Editing a minibinder against a ribosomal RNA adenine methylase domain

The target was the ribosomal RNA adenine methylase transferase N-terminal domain-containing protein of Candidatus Acetothermia bacterium, possibly just one domain of it: MELLRRVPRTVFHPPPEVDSALIRLRRLPRPRISSPPEAFEAVLRVLFGARRKTIRRALMALVPREEVDALLRELGLDPQLRGEVLDIPQLDRLARALRAREVV

The starting design was a 76-residue minibinder: MPRRRRVVLEVDAANGYRAEITVEDDDTITILLHDIRSAERAEVLMKLAEELFQAEDDEPAERVARRIARLIARIR

Here is the predicted structure of the unmutated complex.
């Protein structure tokens, strides 16, 4: 990923509530995740569709809380984290585990 | 310089982002985000979109761009 340009909000008066960015995405011949792309996308959709929810609360859209708690314990993930703080390997493992349970 | 754009997608996200997605070639997508509410969250979203694009290496870039557009539309 390349950030090509950012326009800071502080340049304007009155300052806008928002910024703009131009980003280039390139795919390389070597994949960085091992989960099926559909499962990875589903995890992203669930975690990032619930901005203010913990990962426990967000994943309850897919499975009951007891299964969420067991899954997060197995993966060593703190249930109180928000999805945006998970790194790519953590999201990949979560996607694989959910695919193995046939929920994504 | 870019040769020719093949596909442009326009997306209004639930969190107020607006995006224009251009397929530059089969391995390159350009995303212009407007109305960014959180620069940090936008950066995370774009890194994750790149991983999705990378993982779907057997699909035409246009098809993956449409999937990314749908992901952006649902992000809060």
């Amino acid at each position: 990923m390349e950030l090509l340009r950012r326009v800071p909000r502080t340049v304007f008066h009155p300052p806008p509530e928002v910024d703009s960015a131009l980003i280039r995405l390139r795919r390389l011949p070597r994949p960085r995740i091992s989960s099926p792309p559909e499962a990875f996308e589903a995890v992203l959709r669930v975690l990032f569709g619930a901005r203010r929810k913990t990962i426990r609360r967000a994943l309850m859209a897919l499975v009951p809380r007891e299964e969420v708690d067991a899954l997060l314990r197995e993966l060593g993930l703190d249930p109180q984290l928000r999805g945006e703080v998970l790194d790519i390997p953590q999201l990949d493992r979560l996607a694989r585990a959910l695919r193995a349970r046939e929920v994504v | 310089m870019p040769r020719r754009r093949r596909v442009v997608l326009e997306v209004d996200a639930a969190n107020g982002y607006r995006a224009e997605i251009t397929v530059e070639d089969d391995d390159t997508i350009t995303i212009l985000l407007h109305d960014i509410r959180s620069a940090e969250r936008a950066e995370v979203l774009m890194k994750l979109a790149e991983e999705l694009f990378q993982a779907e290496d057997d699909e035409p870039a246009e098809r993956v761009a449409r999937r990314i557009a749908r992901l952006i539309a649902r992000i809060r």

The binder's third strand paired with a target strand, making backbone hydrogen bonds to the target's A21, I23 and L25. Its first helix lay across a hydrophobic patch formed by the target's F40, L44, F48 and I88, and its second helix met the target's charged E41 and R45. Two binder loops flanked the target's R27.

All structures and outcomes here were computed, and none was confirmed by experiment. Each trial edited the best design so far, called the template, and was compared with it.

Bearing M46S in its first helix, the binder in the first trial was predicted to bind with about unchanged strength. Methionine had touched the target's M1 and I23, and the smaller serine reached only I23, which suggests the extra reach mattered little. The starting design remained the template.

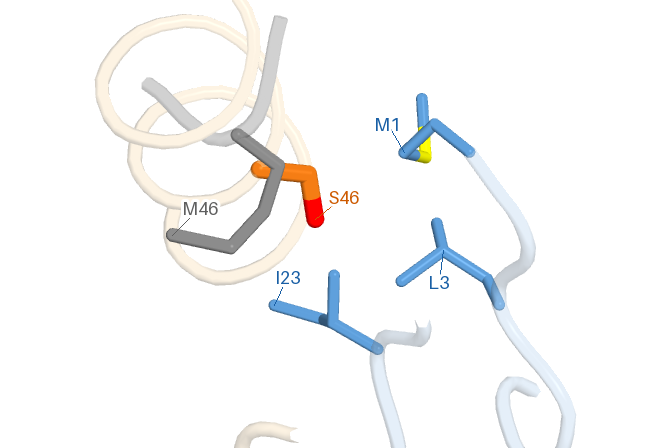
M46S is shown with the old side chain in gray, the new one in orange, and target residues M1, L3 and I23 in blue. The close-ups each come from a single predicted structure, whose polar contacts are dashed; a bond that most other predictions lack is treated as absent in the text.

Trial 2 tested R74Y in the second helix. Predicted verdict: neutral. Arginine had rested against the target's R45, placing two positive charges together, whereas tyrosine found no lasting partner. Relief from repulsion may have offset the lost contact, and the edit was not kept.

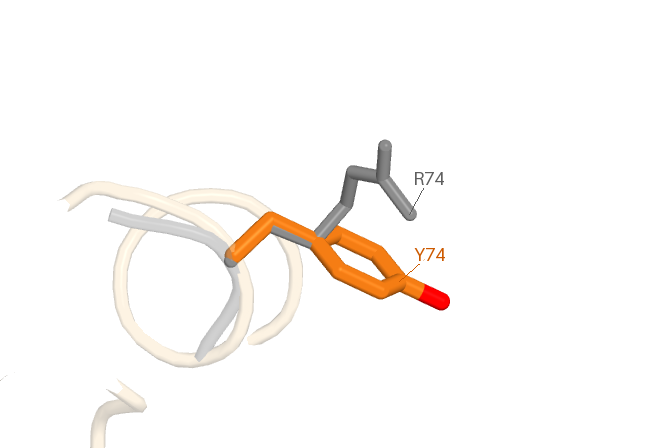
R74Y is shown with the old binder laid onto the new pose and no target residue near enough to draw.

The predicted outcome of I29D/Q54F/D57S in trial 3 was a loss of binding. In the binder, strand residue I29 had paired with the target's L25, helix residue Q54 had hydrogen-bonded to the backbone of the target's L28 and R30, and loop residue D57 had only grazed the target. The variant could not be placed reliably, so its contacts offered no explanation. Phenylalanine cannot make glutamine's hydrogen bonds and aspartate suits strands poorly, but neither effect was isolated.

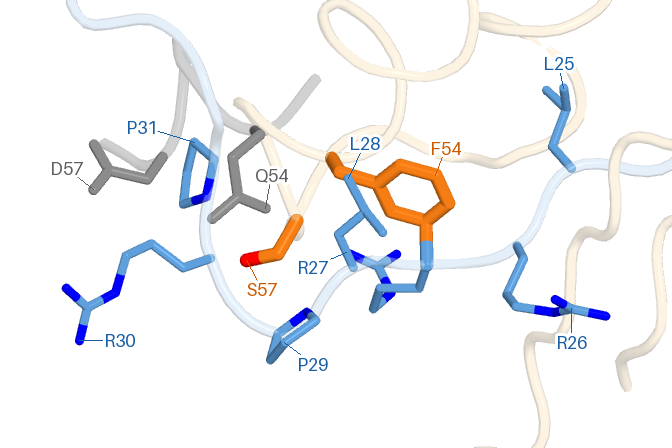
Q54F/D57S is shown with the target stretch from L25 to P31.

What E56L did to modelled binding in trial 4 was strengthen it greatly. In the loop after the first helix, glutamate had lain against the target's P37, close to the like charge of the target's E41. Leucine kept the proline contact and a backbone hydrogen bond to the target's R27. It probably helped by removing the repulsion and offering a nonpolar surface to the proline ring. This variant became the template.

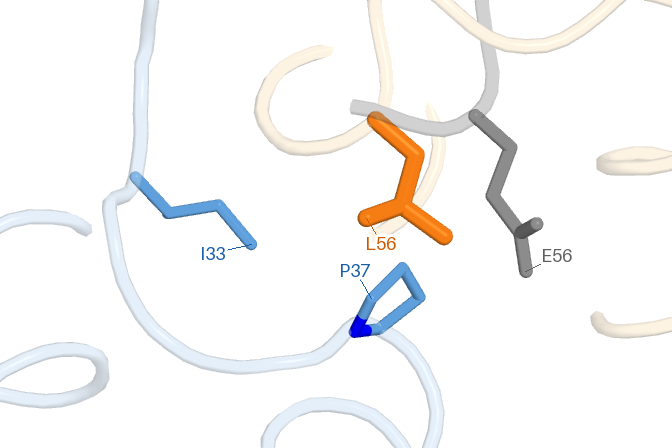
E56L is shown with target residues I33 and P37.

Once E50W/Q54W was introduced in trial 5, the binder was predicted to bind far more loosely. Both edits lay in the first helix. Position 50 traded the target's M1 for R5 while staying on L25. Position 54 lost a hydrogen bond to the backbone of the target's R26 and moved from R27 to R30, P31 and I88. Two bulky rings may have fitted poorly, or the missing hydrogen bond may have mattered.

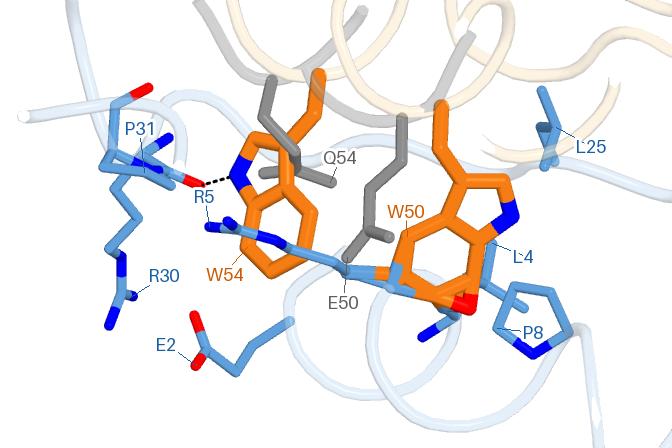
E50W/Q54W is shown with target residues including R5, L25, R30 and P31.

When trial 6 introduced D35E/V44I/L56T, what we saw was much looser predicted binding. The binder's E35, in the loop after the third strand, added contact with the target's V18, and its I44, in the first helix, added the target's E84. Threonine at 56 kept leucine's partners, so these contacts did not explain the loss. A smaller, more polar residue may have covered the target's P37 less well, though the other edits could share the blame.

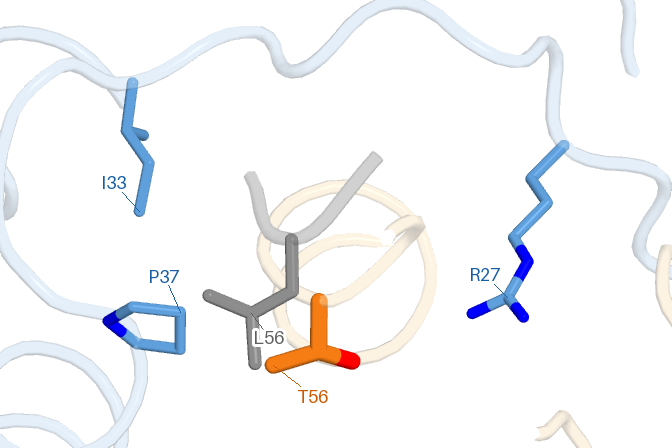
L56T is shown with target residues R27, I33 and P37.

Bearing K47R/D58P, the binder in trial 7 was expected to bind much less strongly. Arginine in the first helix stayed on the target's F48 and added hydrogen bonds to the target backbone at E84 and L86. Proline in the following loop met the target's R32, where aspartate had hardly made contact. Elsewhere, the binder's D27 lost its salt bridge to the target's R27, so the new contacts may have come at the expense of the wider fit.

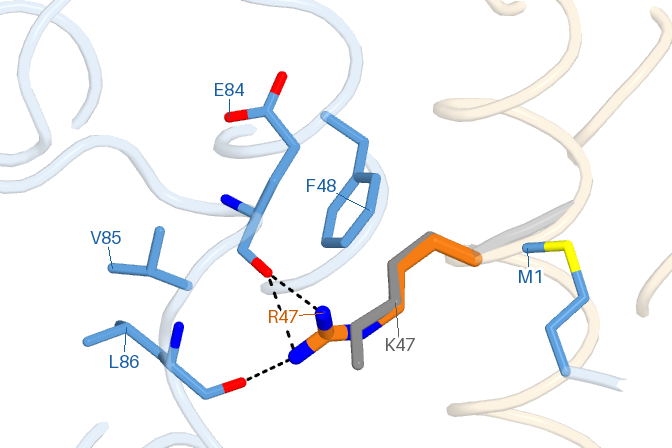
K47R is shown with target residues including F48, E84 and L86.

Trial 8 tested L48W in the first helix. Predicted verdict: a large loss. The binder's leucine had nestled against the target's F48, and with tryptophan no dependable binding arrangement emerged. The likely reading was that this spot had too little room for a double ring.

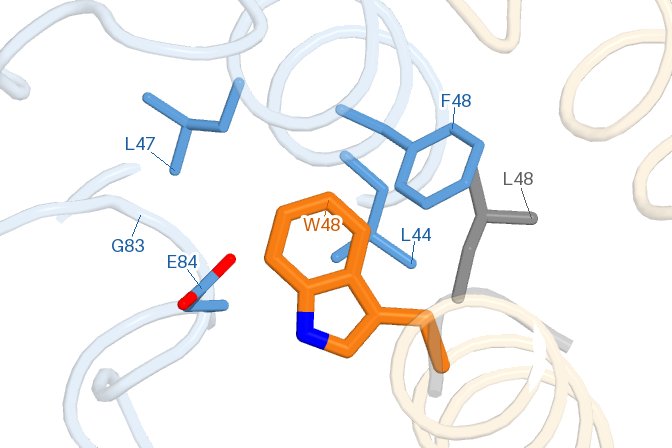
L48W is shown with target residues including L44, F48 and E84.

The predicted outcome of I29V/E51L in trial 9 was a gain in binding. Valine in the third strand preserved isoleucine's contacts with the target's L25. In the first helix, glutamate had touched the target's L44 and L91, and leucine extended that to F48 and I88. Replacing a charge with a hydrocarbon in this greasy patch was the more plausible cause, although the edits were not tested apart. Both entered the template.

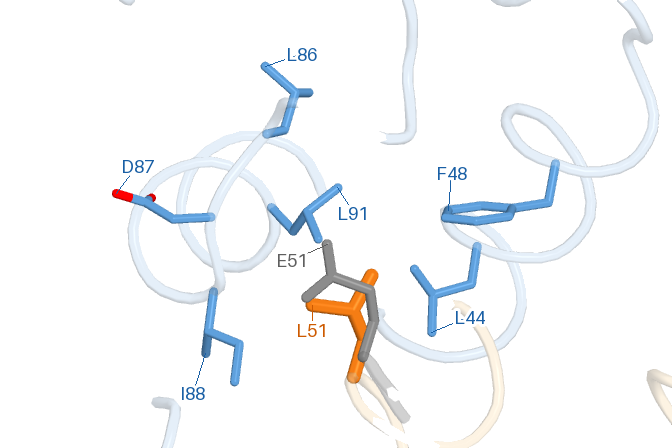
E51L is shown with target residues including L44, F48, I88 and L91.

What L51F/L52Q/E59P did to computed binding in trial 10 was weaken it sharply. The two helix leucines had together covered much of the target's hydrophobic patch, while the backbone of binder loop residue E59 had hydrogen-bonded to the target's R27. The new complex was too uncertain to interpret. Crowding by phenylalanine, a polar glutamine on a nonpolar surface and a loop stiffened by proline were all possible causes.

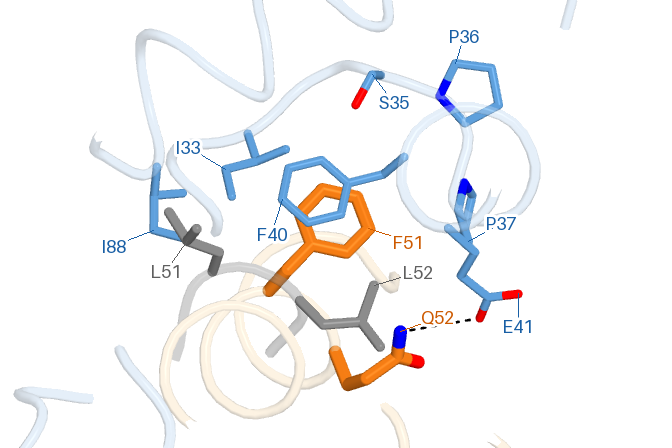
L51F/L52Q is shown with target residues including P37, F40, E41 and I88.

Once V29M/V44S/D57E was introduced in trial 11, the binder was predicted to bind more tightly. Methionine retained the strand pairing with the target's L25 but lost valine's side-chain contact. Serine in the first helix only brushed the target's F48, on which valine had rested, and glutamate in the loop kept the backbone hydrogen bond to the target's R27. These changes did not explain the gain, but all three edits were carried forward.

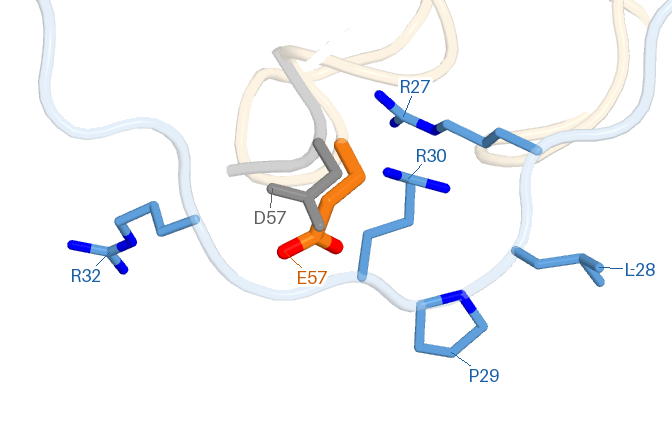
D57E is shown with target residues including R27, R30 and R32.

When trial 12 introduced K47R/A49N/L52V into the first helix, what we saw was far looser modelled binding. Arginine again reached the target backbone at E84 and L86, and position 49 remained marginal to the interface. Leucine at 52 had contacted the target's F40, E41 and L44, whereas the shorter valine scarcely reached L44. That lost packing was a likely contributor, although K47R had also featured in an earlier large loss.

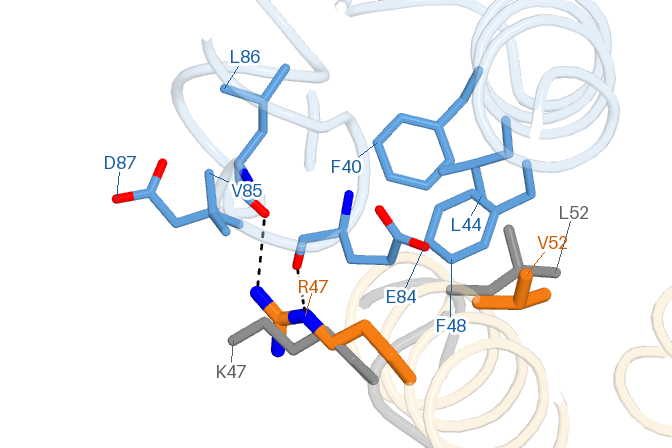
K47R/L52V is shown with target residues including F40, L44, F48 and E84.

Bearing F53M in its first helix, the binder in trial 13 was predicted to bind much less strongly. Both side chains touched the target's L25 and R27, so the partners alone did not account for the drop. A flat, rigid ring may have fitted against the leucine and arginine better than a flexible chain could.

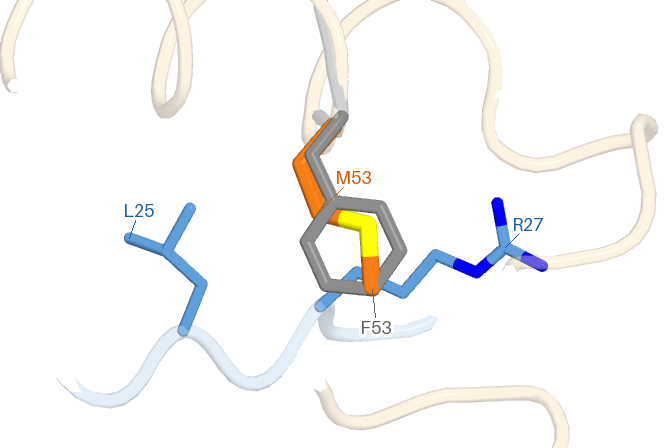
F53M is shown with target residues L25 and R27.

Trial 14 tested two loop edits, D27N/D58G. Predicted verdict: neutral. Asparagine replaced a salt bridge to the target's R27 with a hydrogen bond and kept the backbone pairing, while glycine gave up a salt bridge to the target's R32. Those charge pairs seemed dispensable, as salt bridges exposed to water often are. The template stayed the same.

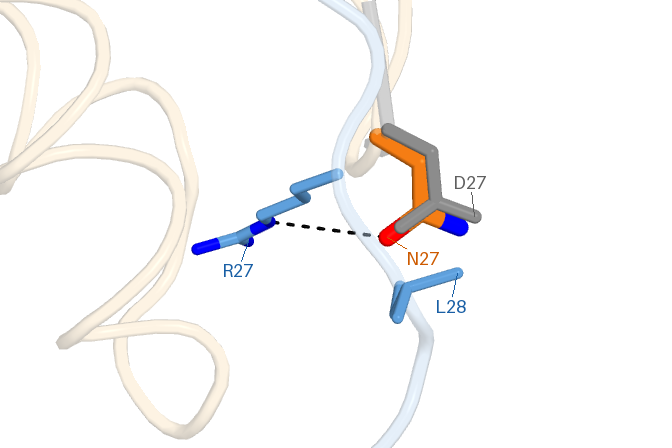
D27N is shown with target residues R27 and L28.

The predicted outcome of H34R/E59F in trial 15 was a loss of binding. In the third strand, arginine skimmed the target's D19 and S20, just as histidine had. Phenylalanine in the loop kept the backbone hydrogen bond to the target's R27 and added contact with P37. Neither local change explained the result.

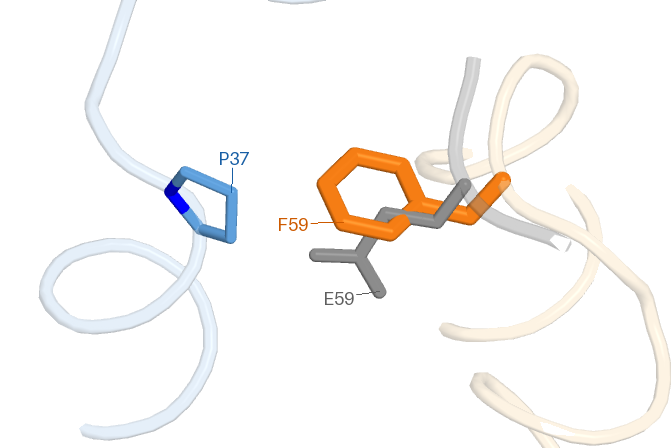
E59F is shown with target residue P37.

What D58E/L71E did to predicted binding in trial 16 was leave it about as it was. Loop position 58 lost its salt bridge to the target's R32. In the second helix, glutamate kept leucine's contacts with the target's E41 and R45, forming a salt bridge with R45 but sitting near the negative E41. Attraction and repulsion may have cancelled, and the edits were not kept.

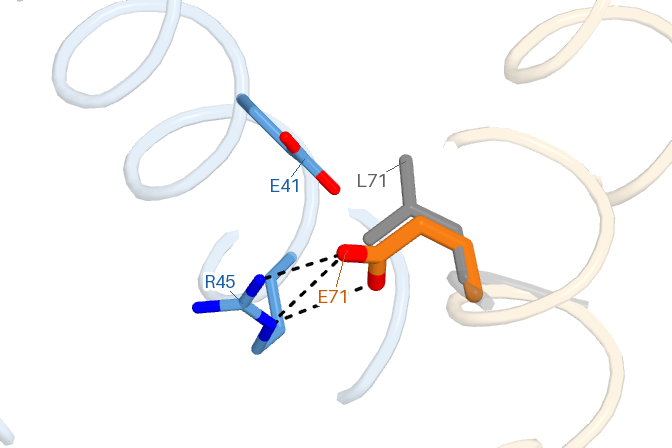
L71E is shown with target residues E41 and R45.

The best design came from trial 11 and carried I29M/V44S/E51L/E56L/D57E relative to the start. It had a confidently modelled interface and was predicted to bind far better than the starting design: MPRRRRVVLEVDAANGYRAEITVEDDDTMTILLHDIRSAERAESLMKLAELLFQALEDEPAERVARRIARLIARIR

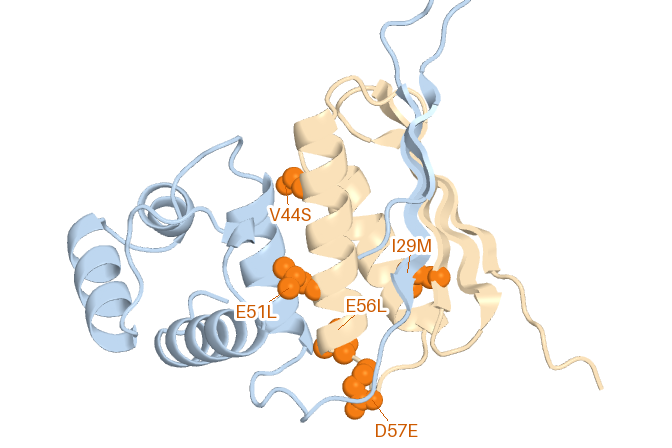
The final complex is shown with the target in pale blue, the binder in pale orange, and side chains that differ from the start as orange spheres.

The predictions favored a binder that paired its strand positions 29, 31 and 33 with the target's L25, I23 and A21 and laid a helix over the hydrophobic patch. Binder position 29 accepted isoleucine, valine or methionine. The helix did best with leucines at 48, 51 and 52, phenylalanine at 53, and glutamine at 54 to reach the target backbone, though 51, 52 and 54 were only changed alongside other edits. The clearest gain came from leucine at 56, against the target's I33 and P37. Binder positions 27, 46, 58, 71 and 74 appeared more forgiving.

The predictions argued against a negative charge at binder position 56, tryptophan at 48 and methionine in place of the ring at 53. Less directly, they disfavored aspartate at 29, arginine at 47, aromatic bulk at 50, 51 or 54, smaller or polar residues at 52 and 56, and proline at 58 or 59. Overall, they favored well-sized nonpolar side chains on the target's nonpolar surfaces over additional salt bridges or sheer bulk.